# Nanobody substitutions against a Chloroflexota MIP18 family-like protein

The target was a MIP18 family-like domain-containing protein from Chloroflexota.

Target sequence: MTNSELTKTILDALHKVEHPSIAASLLDLGMVRGIEINEEGKVDLTLVIPFPAIPEQIRTHMINSLAQAAKAVGGEIVSVQVEVMNDEEKQTFMVKEQANWRG

Starting nanobody, numbered sequentially rather than by an antibody scheme: QVQLAESGGGLVQPGGSLRLSCSASGGTFKIAIMGWYRQAPGKQRELVASILMTGDSGTNYADSVKGRFTISRDNVEKRVYLEMNNLKPEDTAVYYCNAVEGWKEYWGQGTQVTVSS

Folding the sequences together gives this model.
């Protein structure tokens, strides 16, 4: 698999990861940014959360889901930074959350 | 508000089995993650097992219980179960049902499991 094919395969896998309560990917929700993938498939990314204090179980689930998705296709997440959405990002996220809420 | 109720705890000998049940009521019908935590006297509460309520897979187990405990769910009845086999004295703890829906977390009252001769 070429570097270009590996990078696209990893990105496609990451794009399938969702919050369990929301029928949209974390990437589409604006919850993942700054994805960098090197030639070995090592991945750095930033998880962007809507509030400073979210339940640890859901934070861990999202990170583990991203890690498993990358690993399944030959990648490996080696760094996850966590940031909180600014007001504009949060407003956009809330519209998408409401539109895709499973419950 | 989601309300959780546990049952199935008790006293059992080493090597024995117990099945815990947790029912969820209130809130929406789509609780995202349910699971079990336990807390022994003088120790921090730890995750035992969790399961996604929205999909087919997504179980997670503490290393100390893998191969001995099985989590399962019934989405129609909004229940989660923990089947505990080959119980050991170190499994003695209060077991708590936990649920996360969206960005909110809910806890049950806990059920005591005691593994002793």
């Amino acid at each position: 698999m070429t570097n270009s094919e590996l990078t696209k395969t990893i990105l496609d896998a990451l794009h399938k990861v969702e919050h369990p309560s929301i029928a949209a990917s974390l990437l589409d929700l604006g919850m993942v940014r700054g994805i960098e993938i090197n030639e070995e498939g090592k991945v750095d990314l930033t998880l962007v959360i809507p509030f400073p204090a979210i339940p640890e179980q859901i934070r861990t689930h999202m990170i583990n889901s991203l890690a498993q998705a990358a690993k399944a296709v030959g990648g490996e997440i080696v760094s996850v930074q966590v940031e909180v959405m600014n007001d504009e990002e949060k407003q956009t996220f809330m519209v998408k959350e409401q539109a895709n809420w499973r419950g | 508000q989601v309300q959780l109720a546990e049952s199935g705890g008790g006293l059992v000998q080493p090597g024995g089995s117990l099945r815990l049940s947790c029912s969820a009521s209130g809130g929406t019908f789509k609780i995202a993650i349910m699971g079990w935590y336990r807390q022994a006297p003088g120790k921090q509460r730890e995750l035992v097992a969790s399961i996604l309520m929205t999909g087919d897979s997504g179980t997670n187990y503490a290393d100390s219980v893998k191969g001995r405990f099985t989590i399962s769910r019934d989405n129609v009845e909004k229940r989660v179960y923990l089947e505990m086999n080959n119980l050991k004295p170190e499994d003695t703890a209060v077991y708590y049902c936990n649920a996360v829906e969206g960005w909110k977390e809910y806890w049950g009252q806990g059920t005591q499991v005691t593994v002793s001769s």

All structures and binding outcomes described here were computed, not measured.

## CDR1 and the tip of CDR3

In trial 1, K30E ranked lower than the starting design. The binder's K30, in CDR1, had rested against target R102 and G103, whereas the variant could not be placed reliably. Glutamate might seem the better neighbour for an arginine, so these contacts did not explain the result.

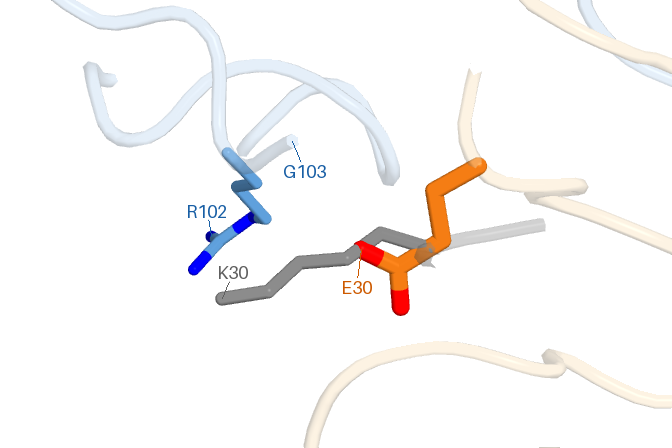
K30E beside target R102 and G103, with the old side chain in gray, the new one in orange and target residues in blue. Throughout, dashed lines are the polar contacts of just the one model drawn; some don't hold up in repeat predictions, and the text doesn't count them.

Trial 2, W103Y, also lowered the predicted affinity. The binder's CDR3 tryptophan had filled a largely hydrophobic pocket lined by target H19, M31, P50, F51, I54, I58, M62 and F93, while hydrogen-bonding to target E97. Tyrosine can also donate a hydrogen bond, but no dependable pose emerged. In this background, its smaller ring may have fitted less well.

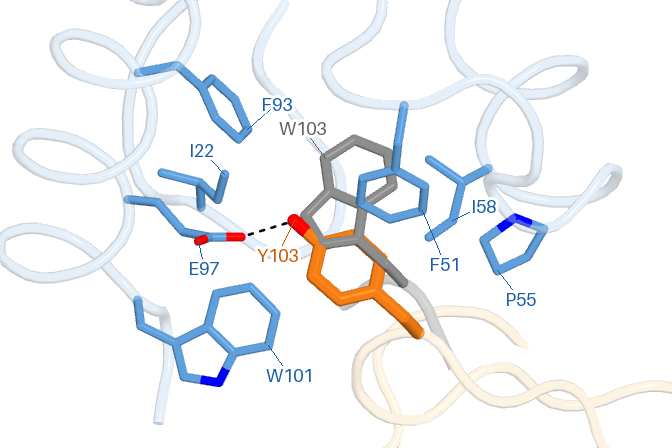
W103Y among target residues including F51, I58, F93 and E97.

T54R/G58I/W103Y, in trial 3, was inferior by the score. The binder's T54 and G58, both in CDR2, had made no lasting contact with the target. The variant's position was uncertain, and enlarging these residues did not offset replacing the tryptophan.

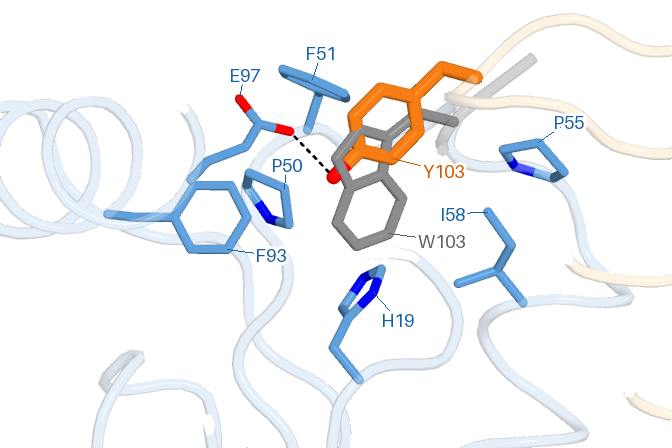
W103Y with target H19, F51, F93 and E97.

## CDR2 and the flanks of CDR3

Trial 4 combined A32D/L52V/T54H/V100Y and ranked far lower. Binder A32 had lain against target P20, binder L52 against target H61, and binder V100 against target Q57. A charge beside the proline or a bulky ring beside the glutamine could have disturbed these fits, but no reliable pose was available to distinguish the four substitutions.

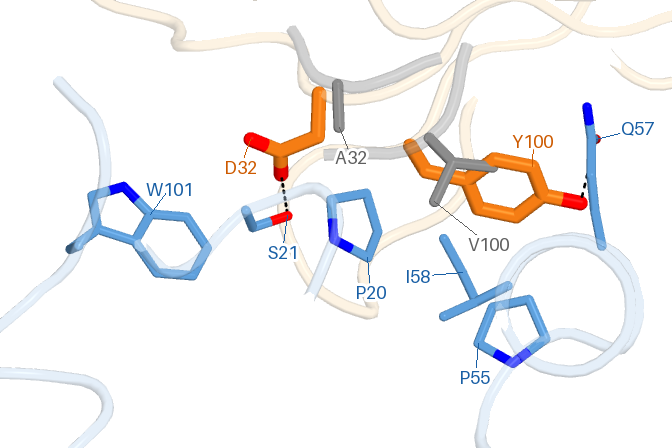
V100Y and A32D near target P20, S21, Q57 and I58.

G58I alone, in trial 5, was predicted to be harmless, ranking about level with the start. Neither glycine nor isoleucine at this CDR2 position touched the target consistently, so the added hydrophobic surface apparently had no partner. The starting design remained the running best.

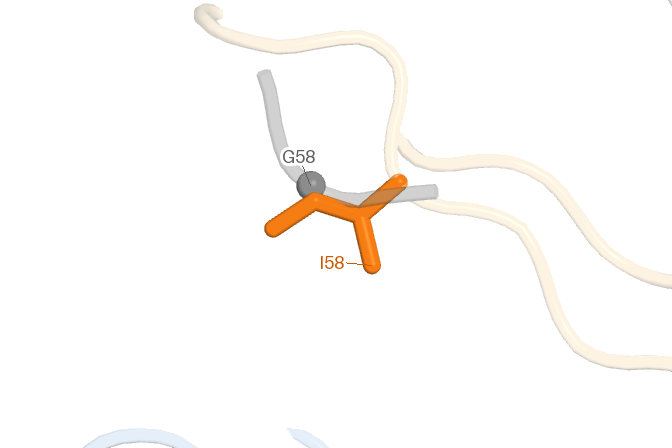
G58I, with no target residue close enough to be drawn.

Predicted affinity fell in trial 6, with T54R/E105N. The binder's E105, in CDR3, had leaned on target P55. Asparagine shortened that side chain and removed its charge, while arginine added a charge to CDR2. The complex was too uncertain to show what either did.

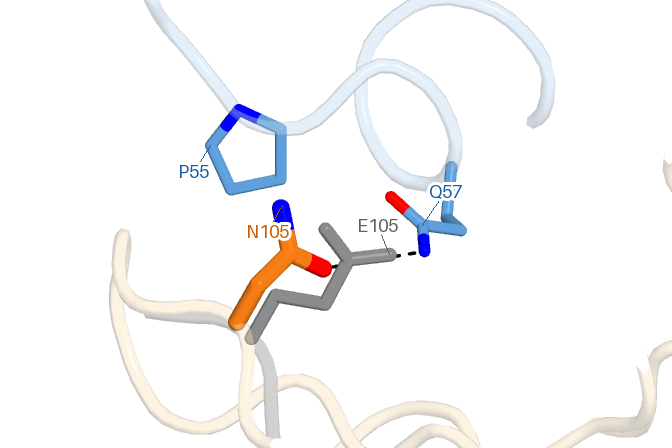
E105N beside target P55 and Q57.

Trial 7, K30E/T54R/W103Y/E105N, ranked higher and became the running best. Binder Y103 kept the hydrogen bond to target E97 and packed against target F51, P55, I58 and W101, partly different partners from the tryptophan's. Binder N105 hydrogen-bonded to target Q57. Binder E30 retained the lysine's packing and added a backbone-to-backbone hydrogen bond with target R102. Binder R54 also lay against that arginine, despite their like charges.

Elsewhere, binder F29 met target W101, binder V100 met target I58, and binder S50 hydrogen-bonded to target H61. The backbone of binder G102 lost its bonds to target H19 and S21. All four substitutions had appeared in lower-ranking variants, which suggested that together they supported a shifted arrangement that the smaller sets could not.

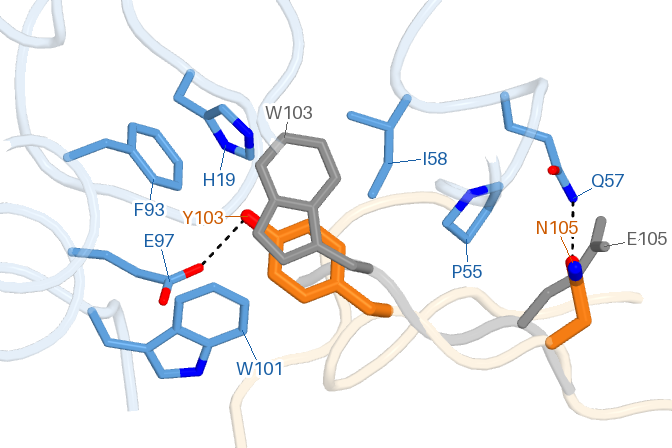
W103Y and E105N with target P55, Q57, E97 and W101.

## The aromatic pocket and the surrounding loops

In trial 8, R54Q/G58Y/G102E/Y103F was far inferior to the new running best and had no trustworthy pose. Phenylalanine lacks the hydroxyl with which binder Y103 had bonded to target E97. The variant also replaced the arginine beside target R102 and gave side chains to two binder glycines that had only grazed target H61 and W101. Any of these changes could have contributed.

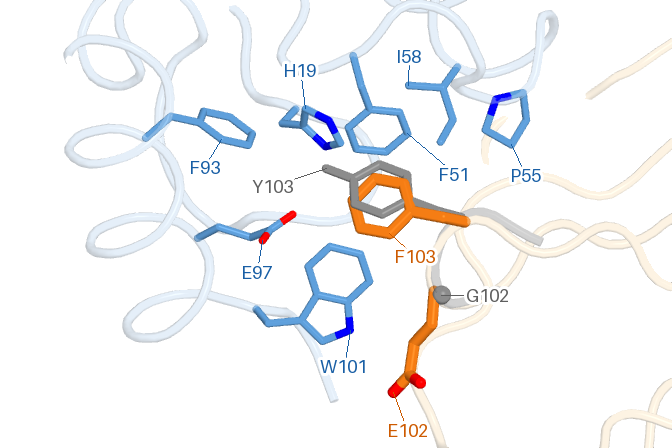
Y103F and G102E near target F51, E97 and W101, with the variant laid onto the earlier design's pose.

N98L/Y103F, in trial 9, gave a much lower predicted affinity. Binder N98, in CDR3, had hydrogen-bonded to target Q57, and binder Y103 to target E97. Neither replacement side chain could form such a bond. The variant could not be positioned reliably, and the trial did not separate the two losses.

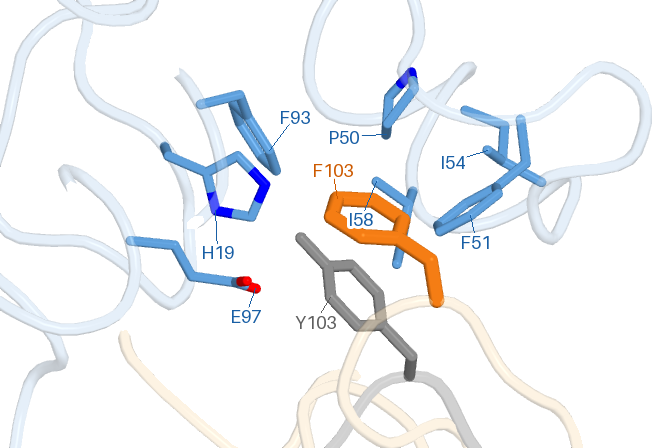
Y103F among target H19, F51, F93 and E97.

Trial 10, the single substitution I51D, was predicted to be very harmful and left the pose unresolved. Binder I51, in CDR2, had only brushed target H61, so lost contact was an unlikely cause. This position usually points into a nanobody's hydrophobic core, where an aspartate could have unsettled the loop's support.

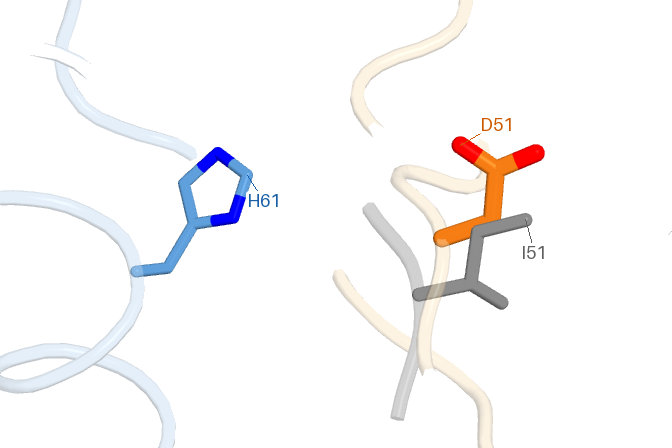
I51D near target H61.

Trial 11 paired R54A/Y103F and ranked much lower, again without a credible pose. Alanine removed the long binder side chain that had lain against target R102, and phenylalanine removed the hydroxyl that met target E97. The recurrence of Y103F in steep declines pointed to that hydroxyl, although the substitution was never tested alone.

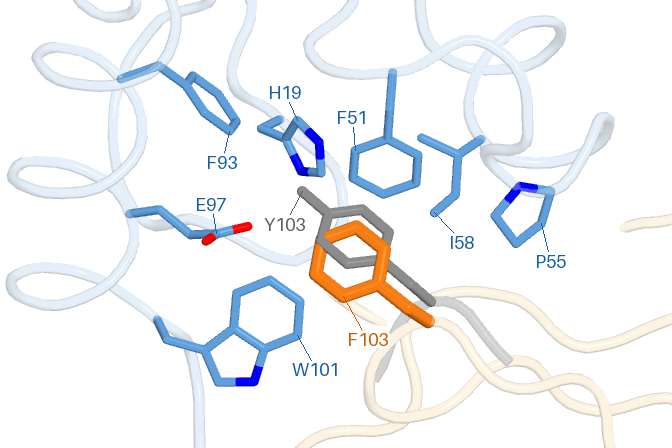
Y103F near target F51, I58 and E97, with the variant laid onto the earlier design's pose.

E30F/A32V/L52Y/G58S was far inferior by the score in trial 12. Binder E30 had held target R102, binder A32 had fitted against target P20 and S21, and binder L52 had touched target P20 and H61. Larger side chains at all three positions may have crowded the interface, but the variant's placement was too uncertain to confirm this.

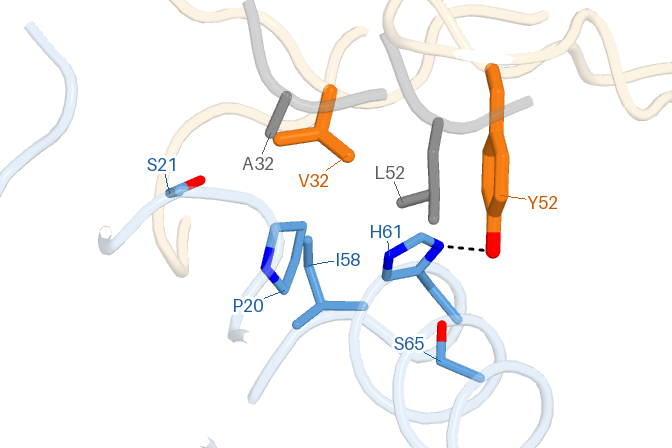
L52Y and A32V near target P20, S21 and H61.

## The edge of CDR3

Trial 13, K104T, left the ranking essentially unchanged and was not carried forward. The binder's lysine had only skimmed target P55, and threonine did the same. Little at the interface seemed to depend on the lysine.

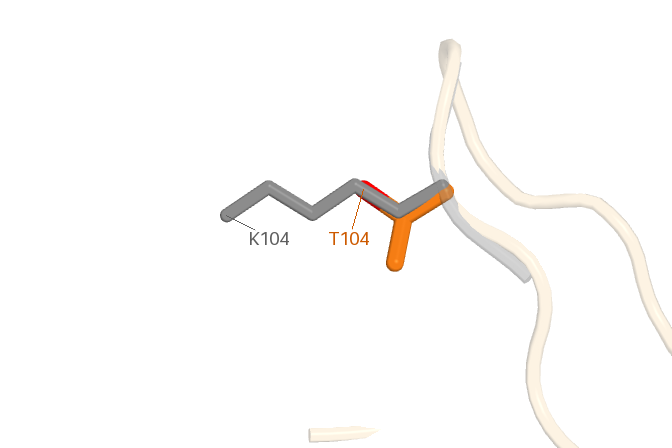
K104T, with no target residue near enough to be shown.

With K104R, in trial 14, predicted affinity was higher, and this variant became the running best. Arginine kept the positive charge and, like lysine and threonine, made only a glancing contact with target P55. The contacts did not account for the gain.

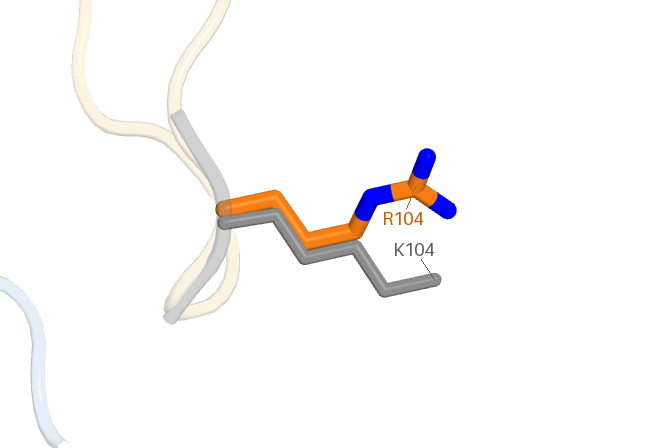
K104R, with no target residue within drawing range.

## Contacts with the target's helix and C-terminal loop

Trial 15, S50R, ranked far lower than the running best. Binder S50, in CDR2, had hydrogen-bonded to H61 on the target helix. The arginine variant had no reliable pose, plausibly because a long, charged side chain could not fit where a small hydroxyl had reached the histidine.

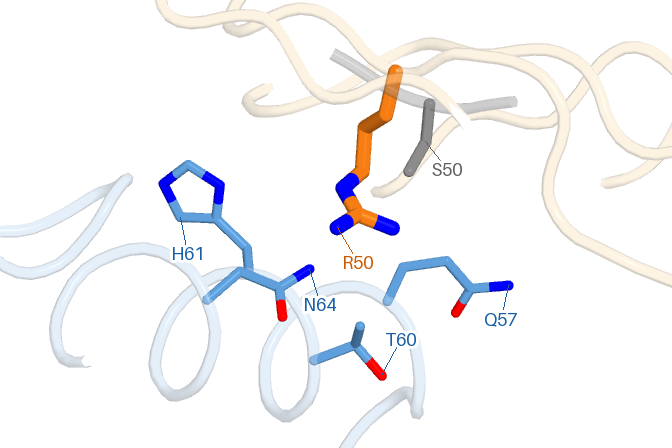
S50R facing target Q57, T60, H61 and N64.

E30K/R54T/Y103W, in trial 16, was predicted to be very harmful, although it merely restored three starting residues. It replaced both binder side chains lying against target R102 and returned the larger ring to the pocket by target E97, leaving no well-defined complex. With binder N105 and R104 retained, the original residues no longer served, consistent with these positions depending on one another.

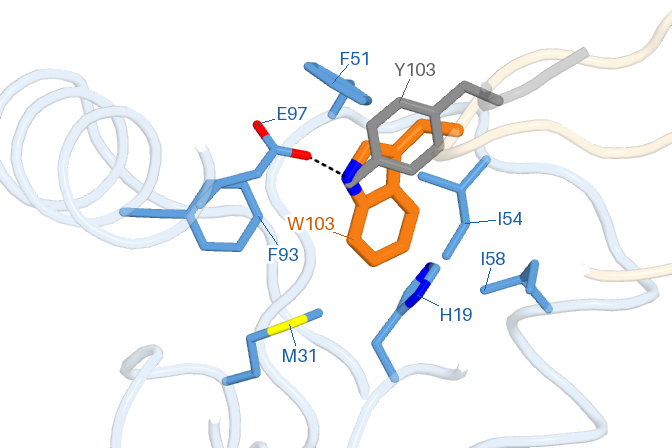
Y103W among target H19, M31, F51, F93 and E97.

In trial 17, T28S/F29G/G58I was superior by the score and became the running best. Binder I58 packed along the target helix at N64, S65 and Q68, where glycine had only grazed target H61, and the backbone of binder T59 bonded to target N64. In CDR1, F29G gave up the packing on target W101, while position 28 stayed clear of the target.

Binder E30 also gained a salt bridge to target R102, and binder G102 regained its backbone bond to target S21, though binder V100 lost a contact with target P55. G58I had found no partner in trial 5, so its new contacts probably depended on the intervening or accompanying substitutions. The gain could not be assigned to it alone.

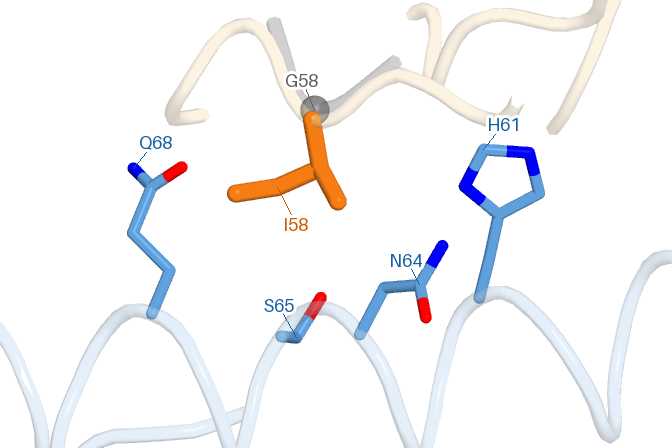
G58I alongside target H61, N64, S65 and Q68.

Predicted affinity dropped sharply in trial 18, with E30A/S50E/L52V/Y103Q, and no convincing pose remained. In the binder, alanine could not keep the salt bridge to target R102, glutamate replaced the small serine at target H61, and valine shortened the side chain on target P20. Glutamine could in principle still bond to target E97, but it lacked a ring to pack against target F51 and W101. The individual costs could not be separated.

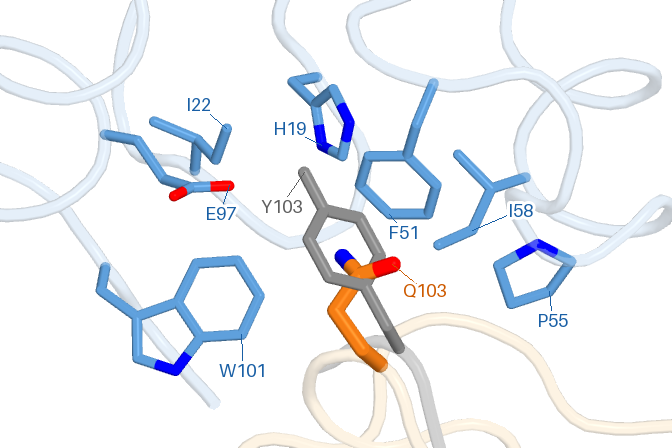
Y103Q near target F51, P55, E97 and W101, with the variant laid onto the earlier design's pose.

Trial 19, N98L/E101Q, ranked higher and was carried forward. Binder L98 gave up the asparagine's hydrogen bond and scarcely touched target Q57, while binder Q101, like the glutamate before it, only brushed target G103. Target Q57 also lost its contacts with binder V100 and N105, but gained hydrogen bonds from binder S50 and framework N60. Framework Y37 added a bond to target E56, and binder Y103 lost its packing on target I58.

The gain may have come from this redistribution of bonds along the helix. N98L was tolerated here, which cast further suspicion on Y103F in trial 9, although the backgrounds differed.

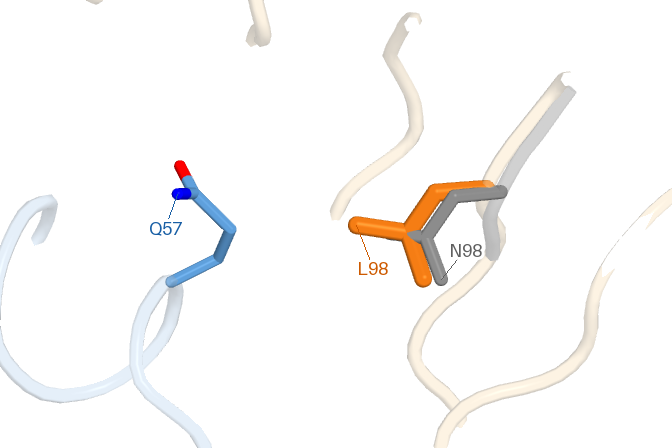
N98L beside target Q57.

## The complete interface

The design from trial 19 was the overall best. It ranked far higher than the start, and its interface was predicted with confidence. It carried T28S/F29G/K30E/T54R/G58I/N98L/E101Q/W103Y/K104R/E105N.

Final sequence: QVQLAESGGGLVQPGGSLRLSCSASGGSGEIAIMGWYRQAPGKQRELVASILMRGDSITNYADSVKGRFTISRDNVEKRVYLEMNNLKPEDTAVYYCLAVQGYRNYWGQGTQVTVSS

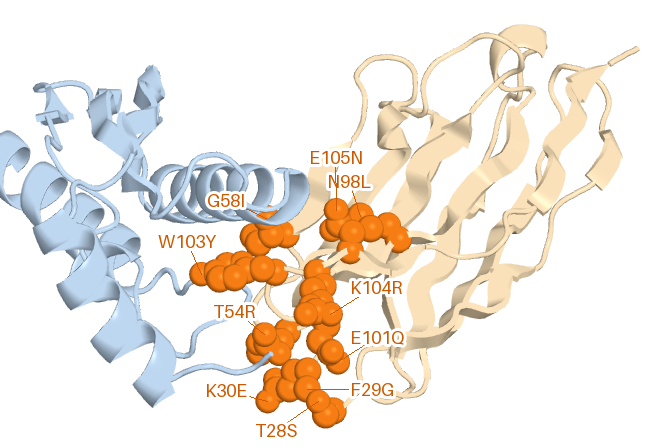
The whole final complex, with the target in pale blue, the binder in pale orange and side chains that differ from the start as orange spheres.

## What the target wants from a binder

The predictions favored an aromatic hydrogen-bond donor at binder position 103, packed near target F51 and bonded to target E97. Tryptophan suited the starting background, and tyrosine suited the one containing binder E30, R54 and N105. At target R102, the preferred arrangement was a salt bridge and backbone bond from binder E30, with binder R54 alongside despite its charge.

Along the target helix, the models favored polar partners for E56, Q57 and H61, supplied by binder Y37, N60 and the small S50. Nonpolar side chains provided the packing: binder I33 and V100 around target I58, binder I58 against target N64, S65 and Q68, and binder A32, I33 and L52 around target P20. Binder G102 offered its backbone to target S21, and arginine was preferred at binder position 104 for reasons the contacts did not reveal.

The clearest things to avoid in the binder were arginine at position 50 and aspartate at position 51, each predicted to be very harmful alone. Variants that put phenylalanine or glutamine at position 103, or enlarged A32, also ranked far lower, though always with other substitutions present. Above all, the predictions favored keeping E30, R54, Y103 and N105 together, since the smaller sets tried all ranked lower.